Interviewer: Our starting design is an 83-residue minibinder: SRREPMRAAGQEFIERAEEMLRIVDENEELDEEEREDERAEAENYLRVGRILKRDGSISDREIDELGLYRIRYALWEWEREQQ

Its target is a bacterial co-chaperone DjlA N-terminal domain-containing protein: MLGNIKRFFEKSITGRKISSGVTSEKVTEEGLKLATAALLIEITRADRHVKEEERDVVIRALRKSFDLTESEVDELIILAEEEVKEATSLFQFTHLIDKGFSYEKKKEVIRHLWQVALSDDETEKHEVHLIRKVAELLHVSHSDFIAGKQEARKLRAQELQDL

Predicted structure:
């Protein structure tokens, strides 16, 4: 079970040519979902376990990015938690995203990382450094890295005002 | 030799640092702690970038994990462009 998911992820990130058959576009998309979820989980402060409040922010970001059902997001998070536990490098996740997303989508990833980091009113310095590293590896400008932070702050402020 | 892409990576570090310093000076929404953190990071990027540009190499003691990832990525892009 787990090995099949890891093989799928490895096919997506190695850049191996999947035959030009019908599954090539879907394989790339699944790899992007997994890499994005893994990055969002790496930002959480916890010991590779997504905290309850951070989980809600991660769920919303993934559903918005990929139009997933609740059960699909829950499964994706489980798989991404497994990948983060076994993965030793940001390079694999950021490389897949850098190659697979447009610049506008990369900016959304950065904003989502900020939303997770800001979810509990205290942002740790290690989270800031991690988001900065990701922005640089994705070739997101420093101006857009800062703008993503400010946008996430505004969204959180709006959410707190809503009851 | 891989010195050429290492010098190019050094130039990228310098350019990133210059952008960071511009943002520190121009962005009114940064608080003072954020400004100090950004300035310190930019100065580290300048230091690393200048060593790479000058020498085409840098010792492991002089570079952090992010610098290693950027160097590896720059070498990978350079090799693709040679094809």
């Amino acid at each position: 079970m787990l090995g099949n998911i890891k093989r799928f992820f490895e096919k997506s990130i190695t850049g191996r040519k999947i035959s030009s058959g019908v599954t090539s576009e879907k394989v790339t998309e699944e790899g992007l979902k997994l890499a994005t979820a893994a990055l969002l989980i790496e930002i959480t402060r916890a010991d590779r376990h997504v905290k309850e409040e951070e989980r809600d922010v991660v769920i919303r970001a993934l559903r918005k990015s990929f139009d997933l059902t609740e059960s699909e997001v829950d499964e994706l998070i489980i798989l991404a938690e497994e990948e983060v536990k076994e993965a030793t490098s940001l390079f694999q996740f950021t490389h897949l995203i850098d190659k697979g997303f447009s610049y506008e989508k990369k900016k959304e990833v950065i904003r989502h990382l900020w939303q997770v980091a800001l979810s509990d009113d205290e942002t740790e310095k290690h989270e800031v450094h991690l988001i900065r590293k990701v922005a640089e590896l994705l070739h997101v400008s420093h101006s857009d890295f800062i703008a993503g932070k400010q946008e996430a702050r505004k969204l959180r402020a709006q959410e707190l005002q809503d009851l | 030799s891989r010195r050429e892409p290492m010098r190019a990576a050094g130039q990228e570090f310098i350019e990133r640092a210059e952008e960071m310093l511009r943002i520190v000076d121009e962005n009114e929404e940064l608080d003072e702690e954020e400004r100090e953190d950004e300035r310190a990071e930019a100065e580290n990027y300048l230091r690393v970038g200048r060593i790479l540009k000058r020498d085409g190499s840098i010792s492991d003691r002089e570079i952090d994990e992010l610098g290693l990832y950027r160097i590896r990525y720059a070498l990978w892009e350079w090799e693709r462009e040679q094809q």

How does the binder sit?

Designer: Helices 1 and 2 meet the target around R132, E136, H142, K149 and R153, while helix 4 lays aromatic side chains against target F91, H95 and L137. These structures are modeled, so every binding effect is a prediction, not a measurement.

Interviewer: Each mutant builds on the best design so far, the incumbent. Is it correct that E38Q outperforms the start?

Designer: Incorrect; it is predicted to underperform. Binder E38 forms a salt bridge with target R132 and a hydrogen bond with target H142. Losing the charge probably matters, though the mutant has no reliable pose to inspect.

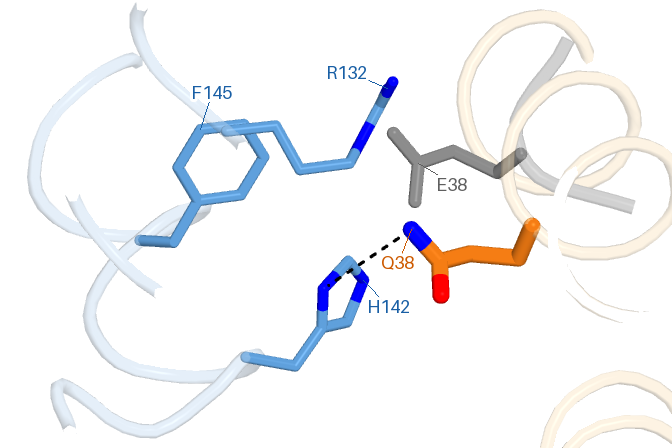
E38Q beside target R132, H142 and F145, with the old side chain gray, the new one orange and target residues blue. These views use one predicted model apiece and draw its polar contacts as dashes; only those that persist from model to model count as bonds in the text.

Interviewer: Does Y45F/Y69W outperform the incumbent?

Designer: No, it is expected to underperform. The binder loses the Y45 hydroxyl that bonds to target E136, and enlarges the ring that sits against target L90, F91 and L137. Its placement is uncertain, and either edit could be responsible.

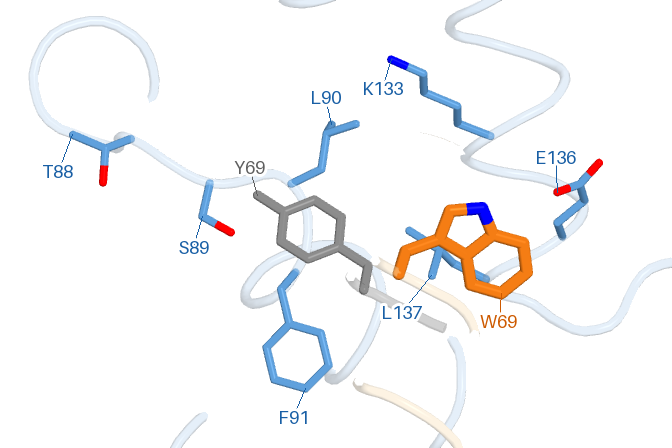
Y69W overlaid on the earlier pose, near target L90, F91 and L137.

Interviewer: Should R16I/E38S/R70Q be considered a downgrade?

Designer: Yes, a predicted downgrade. No dependable pose emerges, but isoleucine and serine cannot keep the salt bridges to target E136 and R132, a plausible cost. Binder R70 only grazes the target beforehand.

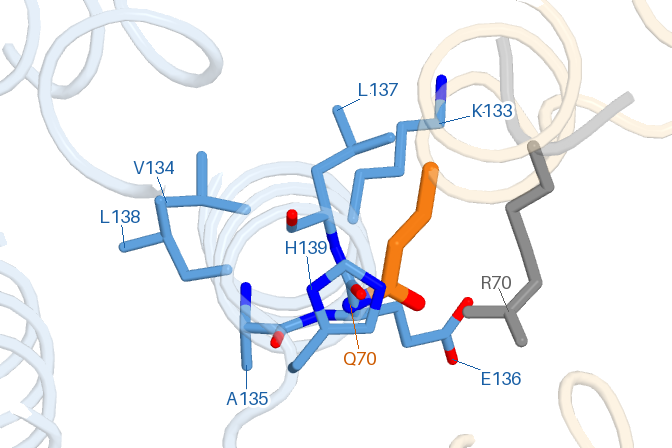
R70Q overlaid on the earlier pose, near target E136, L137 and H139.

Interviewer: Does Y45H/R72E/R80L compromise recognition of the target?

Designer: No, predicted recognition improves greatly, making this the incumbent. Binder H45 keeps the hydrogen bond to target E136, and position 72, previously without a stable contact, now rests on target F91. R80L removes a positive charge near target K99, which may relieve repulsion. The edits share the credit.

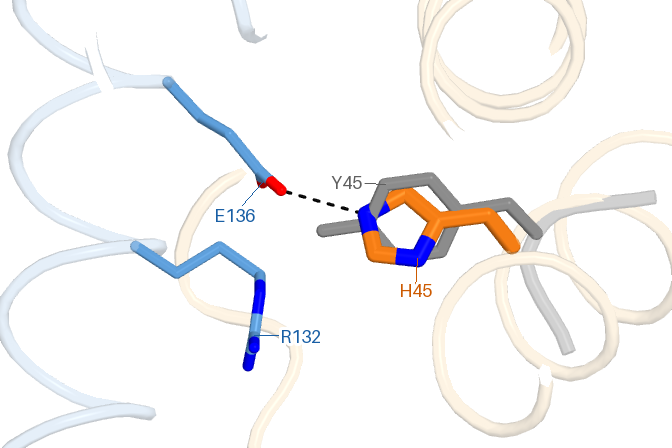
Y45H beside target R132 and E136.

Interviewer: Is it correct that L66A outperforms this incumbent?

Designer: Incorrect; predicted performance is on par, so leucine stays. Alanine settles against target K133, which leucine only brushes, while binder E19 loses its packing with target S141.

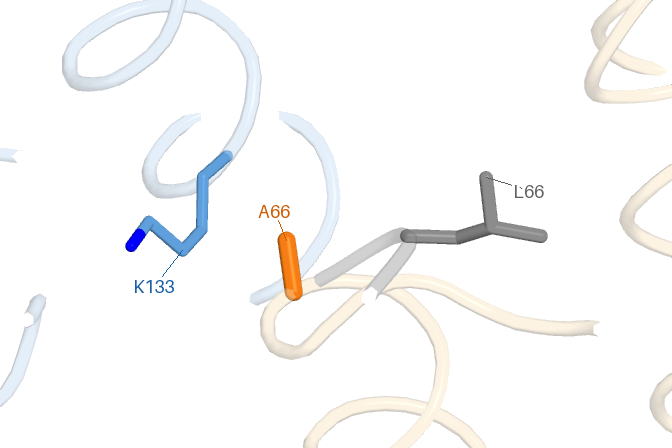
L66A beside target K133.

Interviewer: Does E72M/Y73P bind better?

Designer: No, it is predicted to bind far worse. Binder position 72 lets go of target F91, and proline gives up the tyrosine's packing against target F91, H95 and L137. Lacking a backbone amide hydrogen, proline may also distort helix 4.

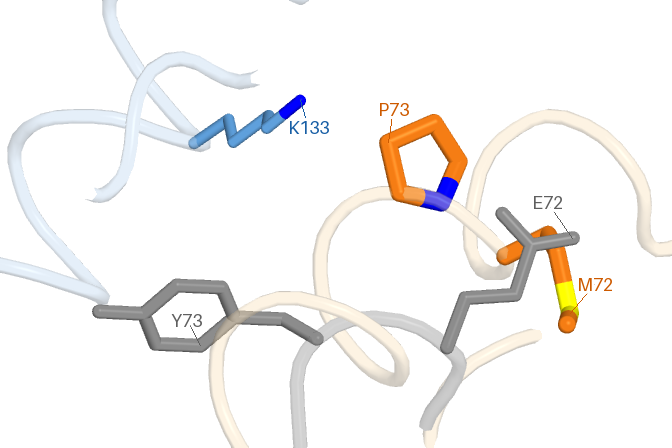
E72M/Y73P with target K133.

Interviewer: Is E29D/E34M a downgrade?

Designer: Yes, a computed downgrade. Binder position 34 trades salt bridges with target K149 and R153 for packing against target F145. The pose shifts, and binder D37 loses its bridge to target K125. Position 29 skims target Q150 either way.

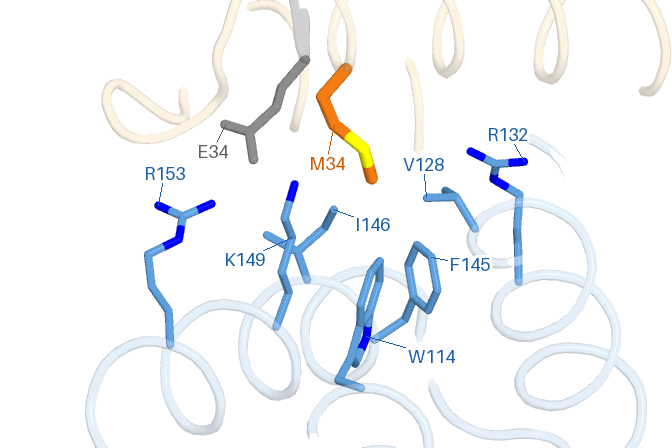
E34M among target F145, K149 and R153.

Interviewer: Does E19Y/E29M/E77R compromise recognition?

Designer: Yes, severely, in the prediction. Binder E19 hydrogen-bonds to the target backbone at H142 and S143, where a bulky tyrosine may fit poorly. The other positions make little contact beforehand, but without a trustworthy pose the cause stays open.

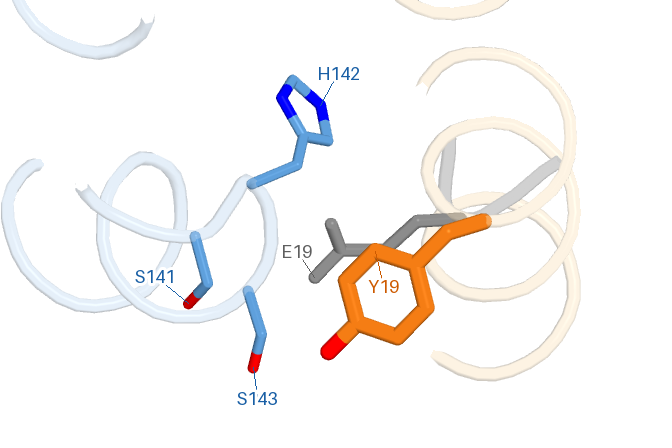
E19Y overlaid on the earlier pose, beside target S141, H142 and S143.

Interviewer: Is it correct to say S57A outperforms the incumbent?

Designer: Correct; it is predicted to outperform, and is carried forward. Neither residue in this binder loop holds a target contact. Elsewhere, binder I23 gains packing with target I146, and binder Y69 bonds to the target backbone at A46 and D47, so the effect is presumably indirect.

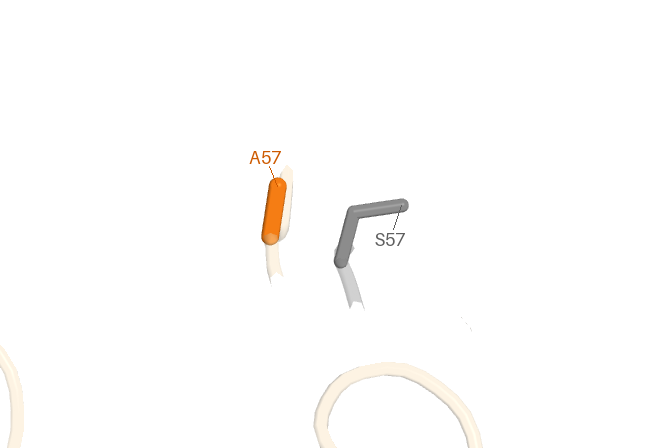
S57A, with no target residue close enough to draw.

Interviewer: Does E62M/Y69L outperform that design?

Designer: Yes, it outperforms in the prediction and becomes the incumbent. Binder L69 gives up those backbone bonds but reaches target I43 while staying against D47 and F91; a compact, nonpolar side chain may suit that patch. The backbone of binder G67 also gains a hydrogen bond to target K133. Position 62 has no lasting contact, yet could contribute.

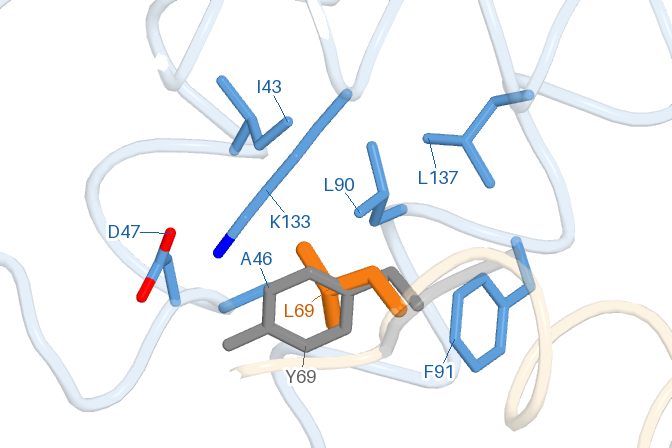
Y69L among target I43, D47 and F91.

Interviewer: Should we consider E34Q a downgrade?

Designer: Yes, a large predicted downgrade. The salt bridges to target K149 and R153 vanish, leaving glancing contacts. Since glutamine is nearly glutamate's size, charge seems to be what this basic patch needs.

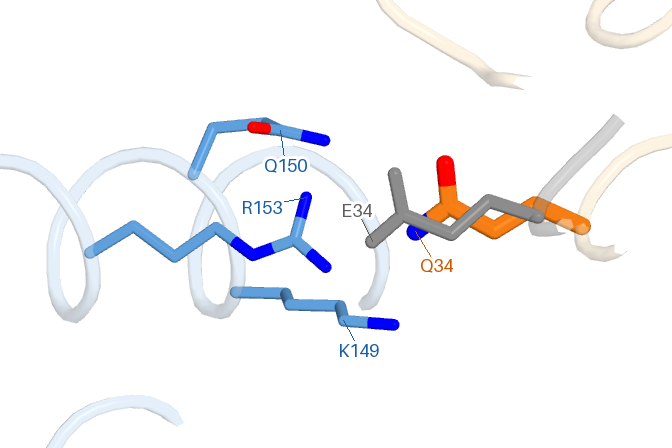
E34Q beside target K149, Q150 and R153.

Interviewer: Does E29L/Y73R compromise recognition?

Designer: Yes, modeled recognition falls sharply. Binder L29 leans on target Q150, and binder R73 forms a salt bridge with target D98, but the tyrosine's hydrogen bond to target H95 goes. Binder R16 also loses its bridge to target E136, and binder D64 its backbone bond to target H49. The new contacts apparently cannot compensate.

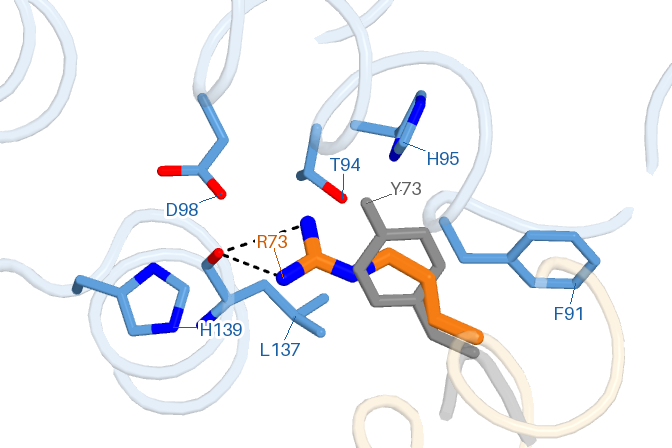
Y73R among target F91, H95, D98 and L137.

Interviewer: Is it correct that E72D beats the incumbent?

Designer: Incorrect; it is predicted to fall far behind. Aspartate keeps the charge but is a carbon shorter and loses target F91, suggesting that reach matters. Those same binder R16 and D64 bonds disappear too.

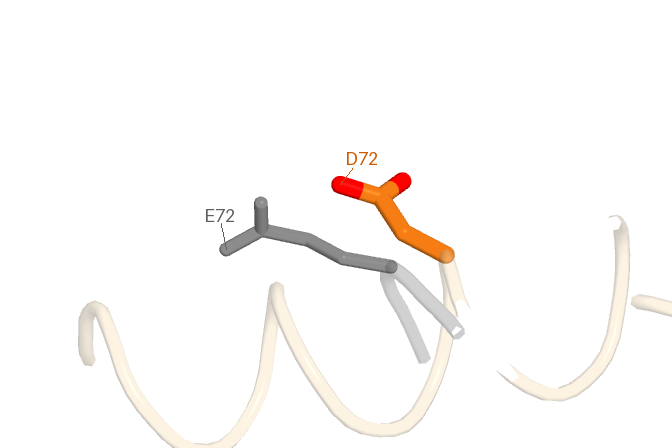
E72D, with no target residue close enough to draw.

Interviewer: Does E29D/L66E/L80F outperform the incumbent?

Designer: No, its predicted binding is much weaker. Binder E66 gains a hydrogen bond to target H129, but binder F80 only brushes target H95, where leucine sits snugly. Position 29 stays peripheral, and the binder's R16 and D64 bonds are lost again. No single edit can be blamed.

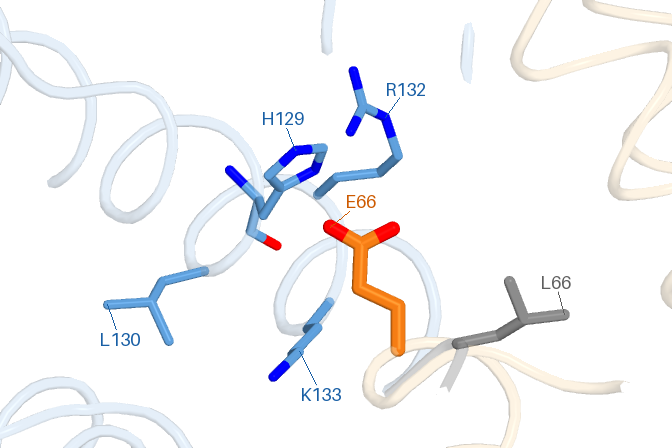
L66E beside target H129, R132 and K133.

Interviewer: Would E29Q count as a downgrade?

Designer: No, essentially a lateral move in the prediction, so the incumbent stays. Both side chains merely skim target Q150, and the charge here seems dispensable.

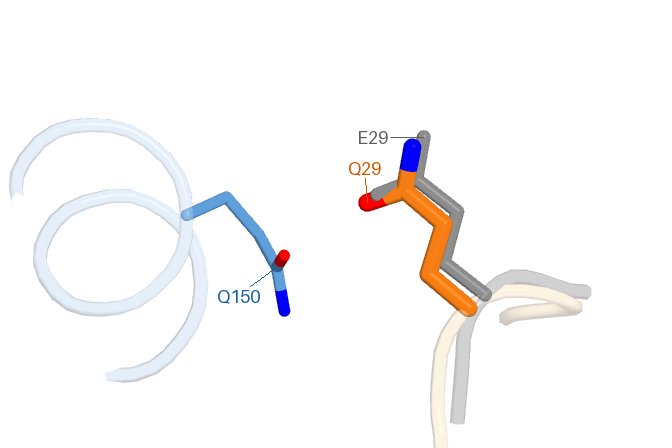
E29Q beside target Q150.

Interviewer: Does L66R/R70W/E72M compromise recognition?

Designer: Yes, predicted recognition suffers greatly. Binder R66 bonds to target H129 but brings positive charge near target R132, while R70W loses a hydrogen bond to target H139. Either could hurt. Binder M72 still contacts target F91, though without the acid, and the binder's R16 and D64 bonds break here as well.

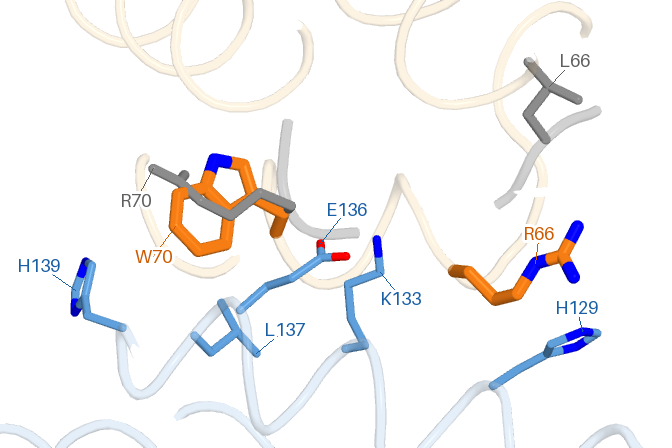
L66R/R70W among target H129, K133, E136 and H139.

Interviewer: Is it correct that E12M/L69F outperforms the incumbent?

Designer: Incorrect; it is expected to underperform by a wide margin. Binder position 69 leaves target I43, D47 and F91 for S89, suggesting the ring cannot settle where leucine does. E12M also drops faint contacts with target E136 and H139, so the blame is unresolved.

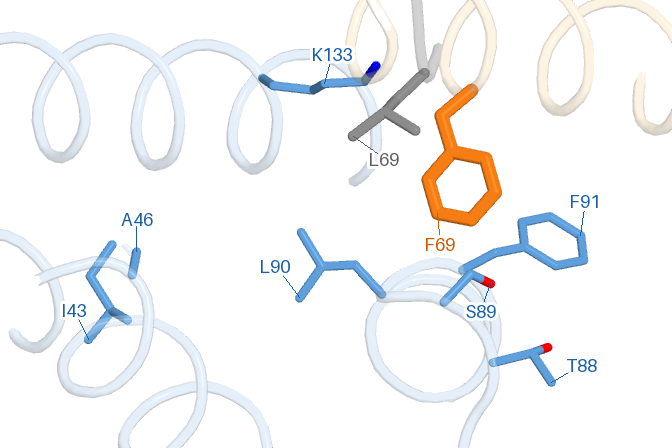
L69F among target I43, S89 and F91.

Interviewer: Which design comes out best overall?

Designer: The one carrying Y45H/S57A/E62M/Y69L/R72E/R80L, predicted to bind far better than the start, with a confidently modeled interface: SRREPMRAAGQEFIERAEEMLRIVDENEELDEEEREDERAEAENHLRVGRILKRDGAISDRMIDELGLLRIEYALWEWELEQQ

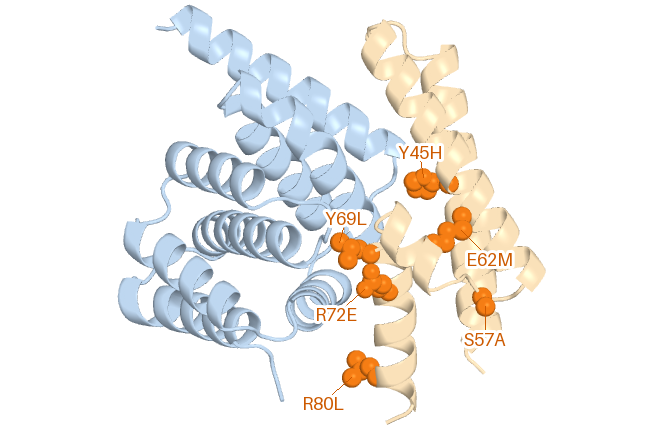
The final complex, with the target pale blue, the binder pale orange and side chains that differ from the start as orange spheres.

Interviewer: What does this target want from a binder?

Designer: The predictions favor acids facing its basic residues: binder E34 against target K149 and R153, and binder E38 against target R132. Nearby, the best design keeps binder R16 paired with target E136, binder H45 hydrogen-bonded to that same acid, and binder E19 on the target backbone.

Around target F91, they favor an intact helix 4 with compact, nonpolar L69, the full reach of E72 and aromatic Y73, though only position 72 is changed alone. They disfavor neutralizing binder E34 or E38 and shortening E72. With less certainty, since other edits accompany them, they also argue against tyrosine at binder position 19, phenylalanine or tryptophan at 69, proline or arginine at 73, and positive charge beside target K99 or R132.